Target, hemerythrin from Themiste dyscrita: GFPIPDPYCWDISFRTFYTIVDDEHKTLFNGILLLSQADNADHLNELRRCTGKHFLNEQQLMQASQYAGYAEHKKAHDDFIHKLDTWDGDVTYAKNWLVNHIKTIDFKYRGKI

Starting nanobody, numbered sequentially rather than by an antibody scheme: EVQLVESGGGLVQPGRSLTLSCAASGFTVSNAFMGWYRQAPGKQRELVAAIDNSGTDYADSVKGRFTISRDNAKNSIYLQMNSLRPEDTALYYCAALRFLSSDVYWGQGTQVTVSS

Modelled complex:
Amino acid sequence: GFPIPDPYCWDISFRTFYTIVDDEHKTLFNGILLLSQADNADHLNELRRCTGKHFLNEQQLMQASQYAGYAEHKKAHDDFIHKLDTWDGDVTYAKNWLVNHIKTIDFKYRGKI
Amino acid sequence: EVQLVESGGGLVQPGRSLTLSCAASGFTVSNAFMGWYRQAPGKQRELVAAIDNSGTDYADSVKGRFTISRDNAKNSIYLQMNSLRPEDTALYYCAALRFLSSDVYWGQGTQVTVSS
């Protein structure tokens, strides 16, 4: 796996070079950080909203470009959204998911969407 | 079967208002992240406004002029567009991402044209 930043925050190593995507990733890092500091409904709902916005935008880009990896990418999104919708307090899962998702799955679409 | 059907587009003069409607079927709007996107000729599709159970989001270019709302009884979302400008001219799409999955659905779009 990839090292988890400490403090938990977006840095240049996560850059996809799509400004909208990179900005949305920053909001996901922040949402997970807030949840790690206080696991409450407000923080969870905010992370859900940021995730919904980001997944919709990212999947729109993949659909518009007919990206061949869309099905695999969507499956990863399904797993995370399901985790948020059945949240059990596993902040470590969320931290690892985002870091590894960006650096393995998101990086595959660079230059292709 | 999921469907999103937009209505309310048209040709209007600058400074006027329009209300767009999106009627959903096949899922409940309160179980989804709902949004309005727009696409002008030659440009990328962009998120204009979004709504879910926790709040709303707006693109900077429309803040203070556009308002998204949701009517759960009619299973619909709306976009109130005030103080319209020529740069708001676009095809407007309703979009949904349902909870418990990342399934994404799109309407066919409704045209808004702002010109004098």
């Amino acid at each position: 796996g990839f090292p988890i930043p400490d403090p938990y925050c977006w840095d240049i190593s996560f850059r996809t070079f799509y400004t909208i995507v990179d900005d949305e990733h920053k909001t996901l890092f922040n949402g997970i950080l807030l949840l790690s500091q206080a696991d409450n409904a407000d923080h969870l709902n905010e992370l859900r909203r940021c995730t919904g916005k980001h997944f919709l935008n990212e999947q729109q880009l993949m659909q518009a470009s007919q990206y061949a990896g869309y099905a695999e990418h969507k499956k990863a999104h399904d797993d995370f959204i399901h985790k948020l919708d059945t949240w059990d307090g596993d902040v470590t899962y969320a931290k690892n998911w985002l870091v590894n998702h960006i650096k393995t799955i998101d990086f595959k679409y660079r230059g292709k969407i | 079967e999921v469907q999103l059907v937009e209505s309310g587009g048209g040709l209007v003069q600058p400074g006027r208002s329009l209300t767009l409607s999106c009627a959903a079927s096949g899922f409940t709007v309160s179980n989804a992240f709902m949004g309005w996107y727009r696409q002008a000729p030659g440009k990328q599709r962009e998120l204009v406004a979004a709504i879910d159970n926790s709040g709303t989001d707006y693109a900077d270019s429309v803040k203070g002029r556009f308002t998204i709302s949701r009517d759960n009884a009619k299973n619909s979302i709306y976009l109130q567009m005030n103080s319209l400008r020529p740069e708001d001219t676009a095809l407007y799409y309703c979009a949904a991402l349902r909870f418990l999955s990342s399934d994404v659905y799109w309407g066919q779009g409704t045209q808004v044209t702002v010109s004098s």

Binding has not been measured, and every structure and outcome described here is a computed prediction.

## Step 1: D57E + V104H

In the starting binder, Asp57 of CDR2 forms a salt bridge with target Arg49, and Val104 of CDR3 lies against target Leu56 and Gln59. Relative to this design, D57E + V104H is predicted to strongly disfavor complex formation, so the start remains the running best. The variant has no reliable placement, and the loss cannot be assigned to either change.

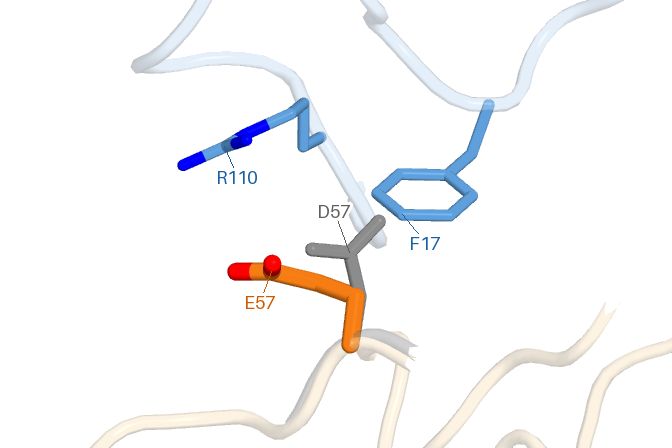
D57E near target Phe17 and Arg110, with the old binder superposed on the new pose (old side chain gray, new orange, target residues blue). Each close-up shows one of several predicted models, with close polar atoms joined by dashes; the description keeps to bonds found in a majority of the models.

## Step 2: L97V

Leu97, in CDR3, rests on the target's helical residues Phe55 and Leu56. Bearing L97V, the binder is expected to bind far less strongly. No dependable complex emerges. Valine is shorter and branches nearer the backbone, so it probably fails to reach this hydrophobic patch.

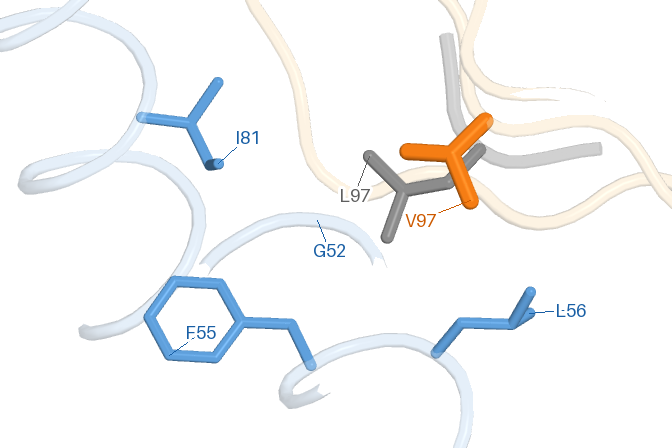
L97V with target Gly52, Phe55, Leu56 and Ile81.

## Step 3: S54A + S102E

Ser54 of CDR2 touches target Asn45, while Ser102 of CDR3 sits against target His77 and hydrogen-bonds to Gln59, Asp78 and the Lys74 backbone. Of the running best and this variant, the better predicted binder is by far the running best. The variant's pose is uncertain. Glutamate may crowd the serine's site and repel Asp78, although S54A could also contribute.

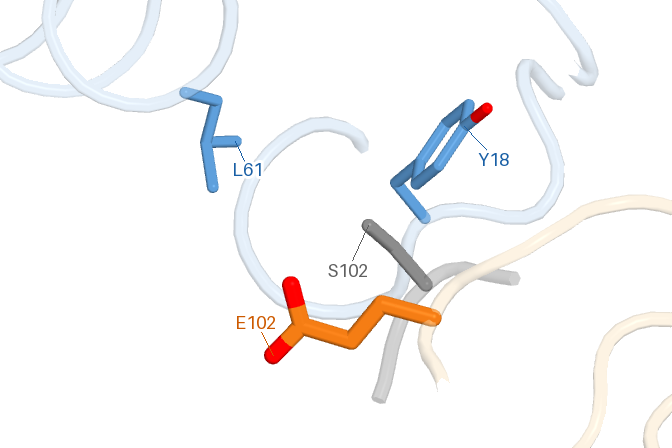
S102E near target Tyr18 and Leu61, with the old binder superposed on the new pose.

## Step 4: F33E + D57K

Phe33 of CDR1 covers target Arg49, Gly52, Lys53 and Leu56, and binder Asp57 pairs with the same arginine. Under F33E + D57K, the modelled interaction is heavily disfavored, and no trustworthy pose results. Plausibly, glutamate removes a nonpolar cover from the helix while lysine brings like charge toward Arg49, but the effects cannot be separated.

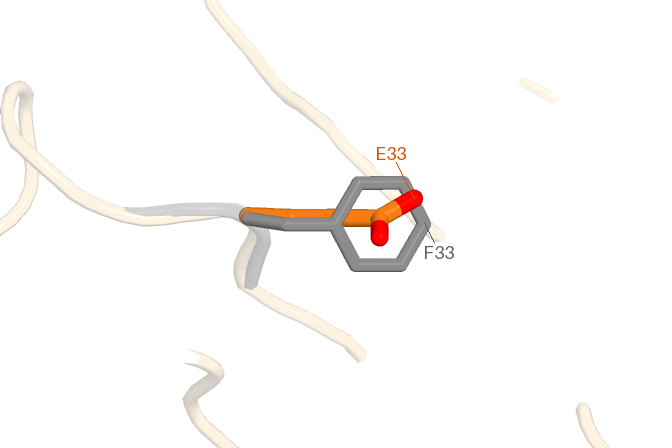
F33E, with the old binder superposed on the new pose and no target residue near enough to draw.

## Step 5: F33V + F99Y

Binder Phe33 spans the helix around target Gly52, whereas Phe99 of CDR3 only grazes target Asp85. With both replaced, computed binding is much weaker than that of the running best. Val33 reaches only Gly52, and Tyr99 brushes target Ile81. The lost coverage suggests that valine is too small for position 33.

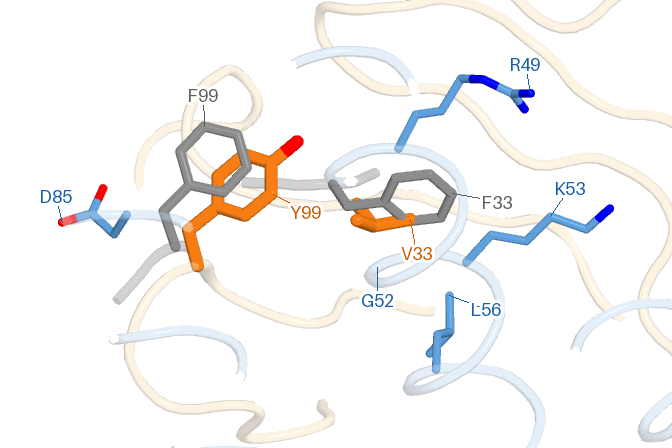
F33V + F99Y with target Arg49, Gly52, Lys53, Leu56 and Asp85.

## Step 6: F99Y

Here binder Phe99, with its marginal contact to target Asp85, is changed alone. Relative to the running best, F99Y seems in the prediction to favor complex formation, and it is carried forward. Tyr99 lies against target Arg48 and hydrogen-bonds to its backbone, so the added hydroxyl probably anchors a previously loose ring. This also points to F33V as the damaging change in step 5.

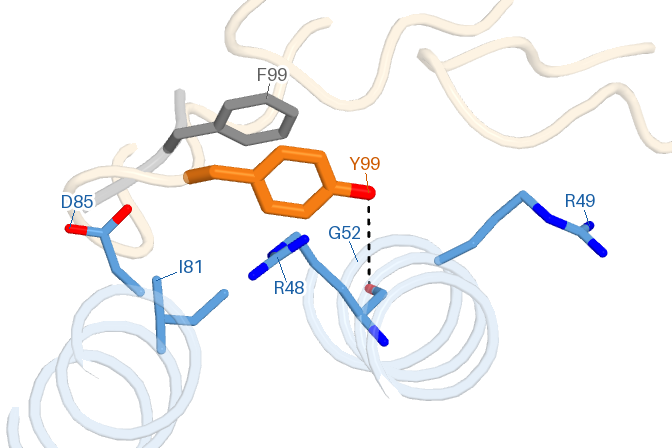
F99Y with target Arg48, Arg49, Gly52, Ile81 and Asp85.

## Step 7: S101L

Ser101 of CDR3 scarcely reaches target Asp78 and Ile81. Bearing S101L, the binder is predicted to bind with about unchanged strength, and serine stays. Leu101 does meet Asp78, but a nonpolar side chain presumably gains little against a carboxylate.

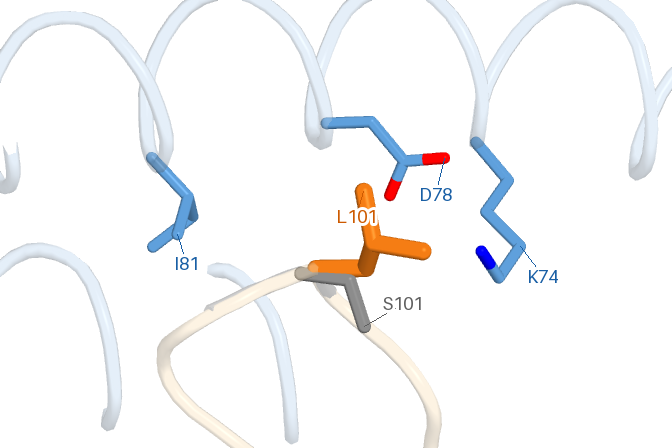
S101L with target Lys74, Asp78 and Ile81.

## Step 8: S102Q

Binder Ser102 nestles against target His77, hydrogen-bonded to Gln59, Asp78 and the Lys74 backbone. Between the running best and S102Q, the prediction prefers the running best by a wide margin. The variant cannot be placed with confidence. Since glutamine can also form hydrogen bonds, the likely problem is its length in a tight polar site.

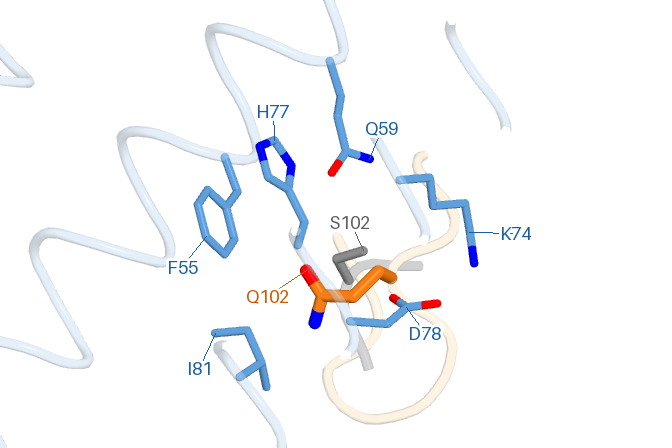
S102Q with target Phe55, Gln59, Lys74, His77, Asp78 and Ile81.

## Step 9: D57E

In the running best, binder Asp57 forms a salt bridge with target Lys53. Under D57E, the interaction is expected to be essentially unaffected, and the change is not kept. Glu57 bridges both Arg49 and Lys53, but hydrogen bonds disappear elsewhere, including that from binder Tyr99 to target Arg48, which may offset the gain. This tolerance makes V104H the likelier cause of the loss in step 1.

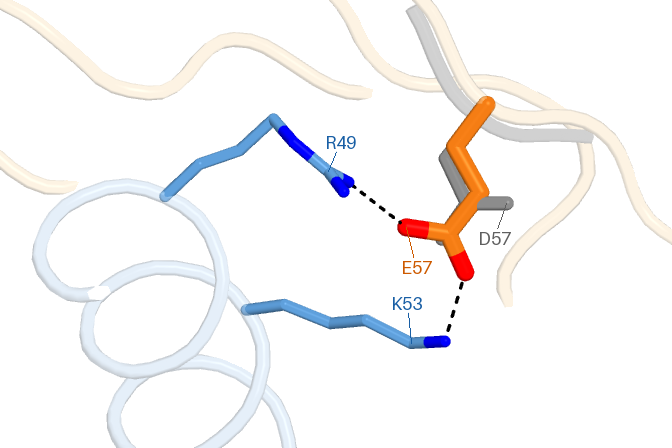
D57E with target Arg49 and Lys53.

## Step 10: L97F + L100I

Within CDR3, Leu97 contacts target Phe55 and Leu56, and Leu100 skims target Ile81 and Asp85. This variant's modelled binding is weaker than that of the running best. Phe97 meets target Gly52, Phe55 and Ile81 but not Leu56, and Ile100 stays peripheral. Binder Phe33 loses target Arg49 and Gly52, so the two rings may compete for space, though neither change is isolated.

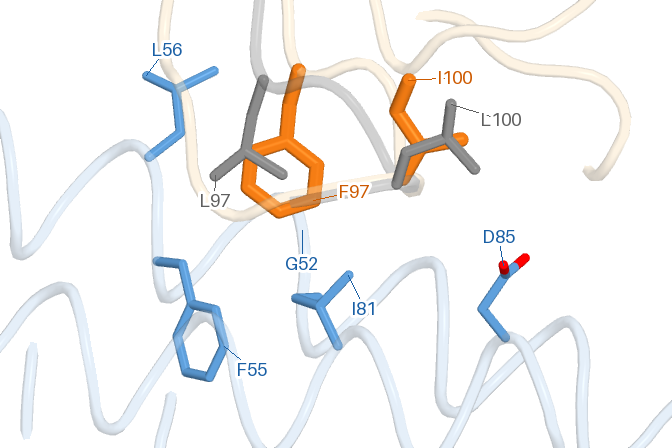
L97F + L100I with target Gly52, Phe55, Leu56, Ile81 and Asp85.

## Step 11: L97F + V104T

Binder Leu97 and Val104 share target Leu56, the former also touching Phe55 and the latter Gln59. Relative to the running best, L97F + V104T is predicted to slightly favor complex formation, and both changes are carried forward. Phe97 extends over target Arg49, Gly52, Lys53 and Leu56, while Thr104 contacts Phe55 and Leu56 and hydrogen-bonds to Gln59. Threonine adds a hydroxyl to a valine-like shape, which may suit this partly polar site, but the small gain belongs to the pair.

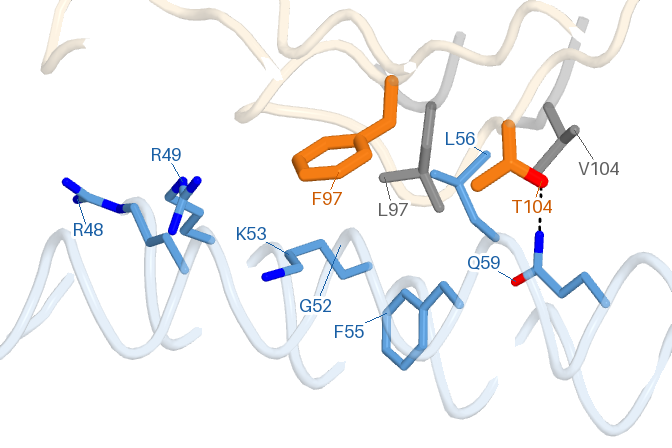
L97F + V104T with target Arg49, Gly52, Lys53, Phe55, Leu56 and Gln59.

## Step 12: Y99W + S102N

Binder Tyr99 lies along target Arg48 and Arg49, and Ser102 hydrogen-bonds to target Gln59, Lys74 and Asp78 beside Phe55 and His77. Of the two designs, the running best is computed to be much the better binder. No credible pose is found for the variant. As in step 8, a larger residue may not fit at 102, although tryptophan could be harmful too.

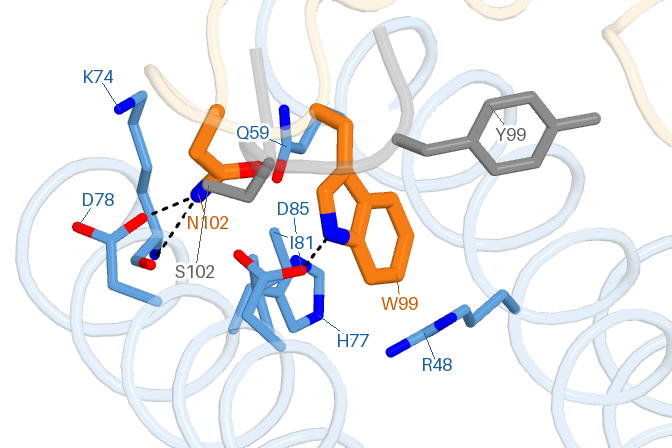
Y99W + S102N with target Arg48, Gln59, Lys74, His77 and Asp78.

## Step 13: F97Q + T104W

Binder Phe97 and Thr104 both contact target Leu56 and its neighbors, and the threonine bonds to Gln59. Under F97Q + T104W, the predicted interaction is strongly disfavored, with no well-defined complex. A polar amide on the hydrophobic patch and a bulky indole in place of a compact residue are each plausible causes.

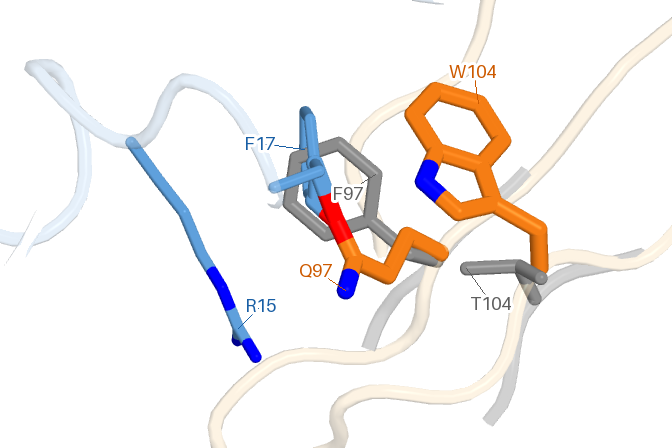
F97Q + T104W near target Arg15 and Phe17, with the old binder superposed on the new pose.

## Step 14: F97L + L100I

Binder Phe97 covers the helix face from target Arg49 to Leu56, and Leu100 leans on target Asp85. The variant's expected binding is on par with that of the running best, which is retained. Leu97 contacts only target Gly52, and Ile100 just reaches Ile81. Binder Phe33 regains Gly52 and framework Tyr37 hydrogen-bonds to target Asn57, perhaps compensating for the smaller side chain.

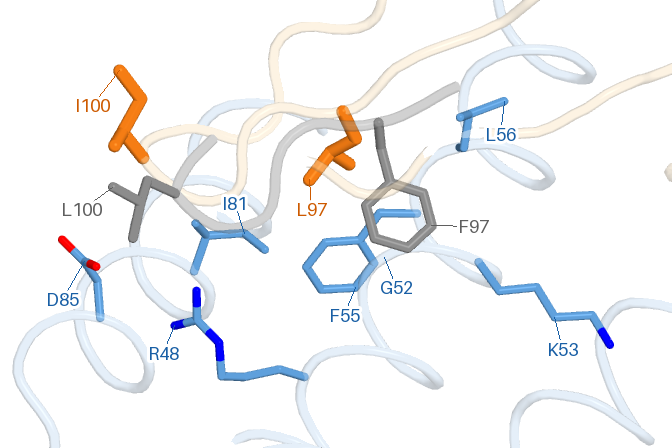
F97L + L100I with target Gly52, Lys53, Phe55, Leu56, Ile81 and Asp85.

## Step 15: Y99W + S101M

Binder Tyr99 rests on target Arg48 and Arg49, while Ser101 makes only a glancing contact with target Ile81. Relative to the running best, Y99W + S101M is modelled to greatly disfavor complex formation. Trp99 keeps Arg48 but loses Arg49, and Met101 touches target Asp78 and bonds through its backbone to Lys74. These contacts do not explain so large a loss. Y99W also occurs in step 12, but never alone.

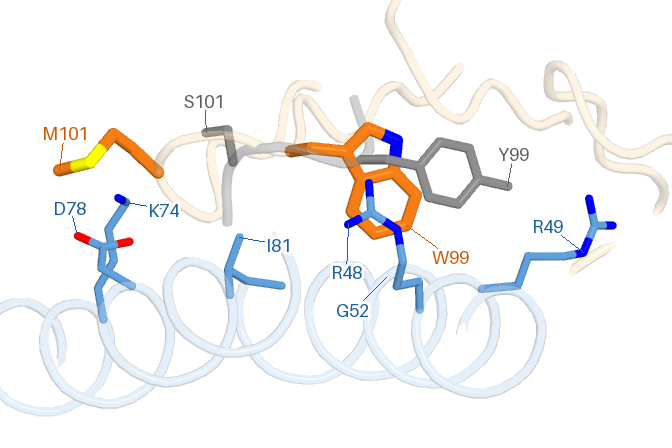
Y99W + S101M with target Arg48, Arg49, Lys74, Asp78 and Ile81.

## Step 16: F33L + L100I

Binder Phe33 now contacts target Arg49, Lys53 and Leu56, and Leu100 contacts target Asp85. Bearing F33L + L100I, the binder is predicted to bind more strongly, and it becomes the running best. Leu33 covers Arg49, Gly52 and Lys53, while Ile100 hardly engages target Ile81. Binder Phe97 shifts toward target Phe55, and Asp57 gains a salt bridge to Lys53. Leucine may leave Phe97 more room while keeping the reach that valine lacks, though a contribution from L100I cannot be excluded.

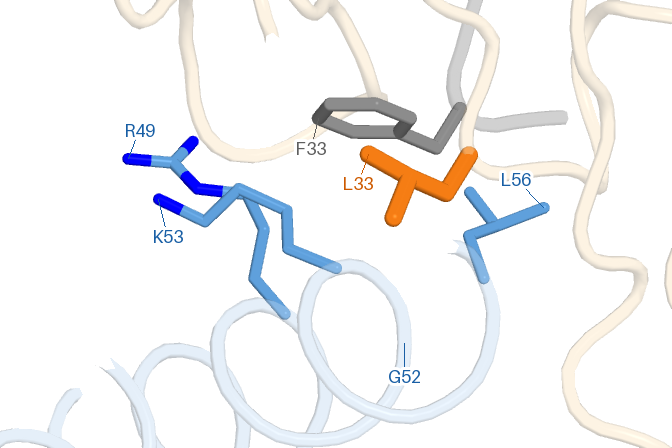
F33L with target Arg49, Gly52, Lys53 and Leu56.

## Step 17: F97L + I100S

Binder Phe97 sits among target Gly52, Phe55, Leu56 and Ile81, with Ile100 at the fringe near Ile81. Of the running best and this variant, neither is clearly the better predicted binder, so the changes are not adopted. Leu97 retains Gly52 and Leu56, and Ser100 remains marginal. Leucine thus appears sufficient at 97, and the side chain at 100 probably matters little.

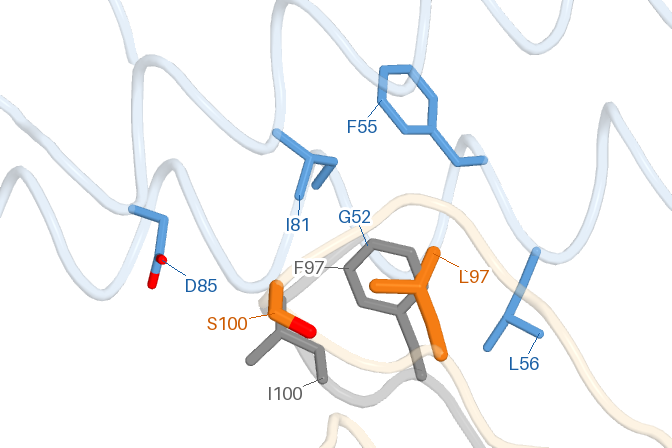
F97L + I100S with target Gly52, Phe55, Leu56, Ile81 and Asp85.

## Step 18: D52E

Asp52 of CDR2 lies against target Arg49 in a salt bridge. Under D52E, the interaction is expected to be disfavored, and aspartate stays. Glu52 keeps the bridge, but Arg49 loses its hydrogen bond to binder Ser54, its salt bridge to Asp57 and its contact with Tyr99. The longer side chain probably moves the arginine away from these partners.

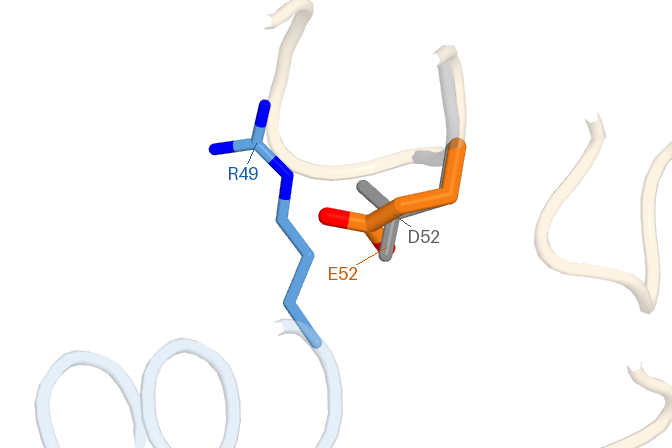
D52E with target Arg49.

## The final design and the target's preferences

The best design overall is that of step 16. It carries F33L + L97F + F99Y + L100I + V104T, has a confidently modelled interface, and is predicted to bind far better than the start.

Final sequence: EVQLVESGGGLVQPGRSLTLSCAASGFTVSNALMGWYRQAPGKQRELVAAIDNSGTDYADSVKGRFTISRDNAKNSIYLQMNSLRPEDTALYYCAAFRYISSDTYWGQGTQVTVSS

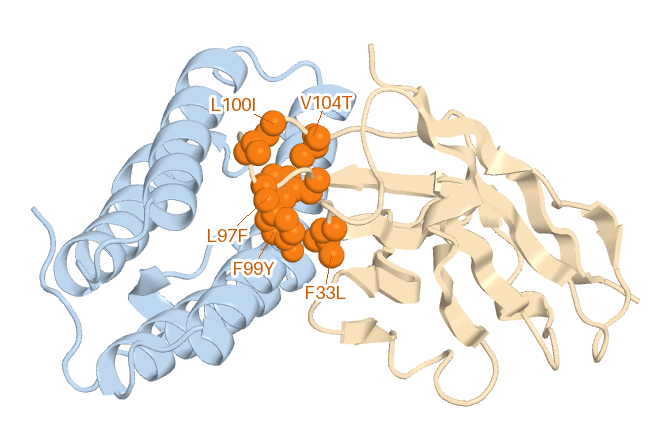
The final complex, with the target pale blue, the binder pale orange and side chains that differ from the start as orange spheres.

The predictions favor a binder that covers the helical patch around target Gly52, Phe55 and Leu56 with nonpolar side chains of adequate reach. Leucine or phenylalanine serves at binder positions 33 and 97, with Leu33 and Phe97 in the best design, whereas valine appears too short at either. Position 104 suits a compact threonine or valine, and variants with histidine or tryptophan there fare poorly. Framework Tyr37 and Trp106, never varied, complete the cover of target Leu56.

Around this patch, the predictions favor closely fitted polar contacts. Binder Ser102 bonds to target Gln59, Lys74 and Asp78, and every larger replacement tried accompanies a large loss. Tyrosine is preferred at 99, beside target Arg48, and both tryptophan variants rank far lower. Target Arg49 and Lys53 call for acidic partners: aspartate at binder position 52, and either aspartate or glutamate at 57, where positive charge is probably best avoided. The peripheral positions 100 and 101 appear more permissive, and added contacts alone do not ensure stronger predicted binding.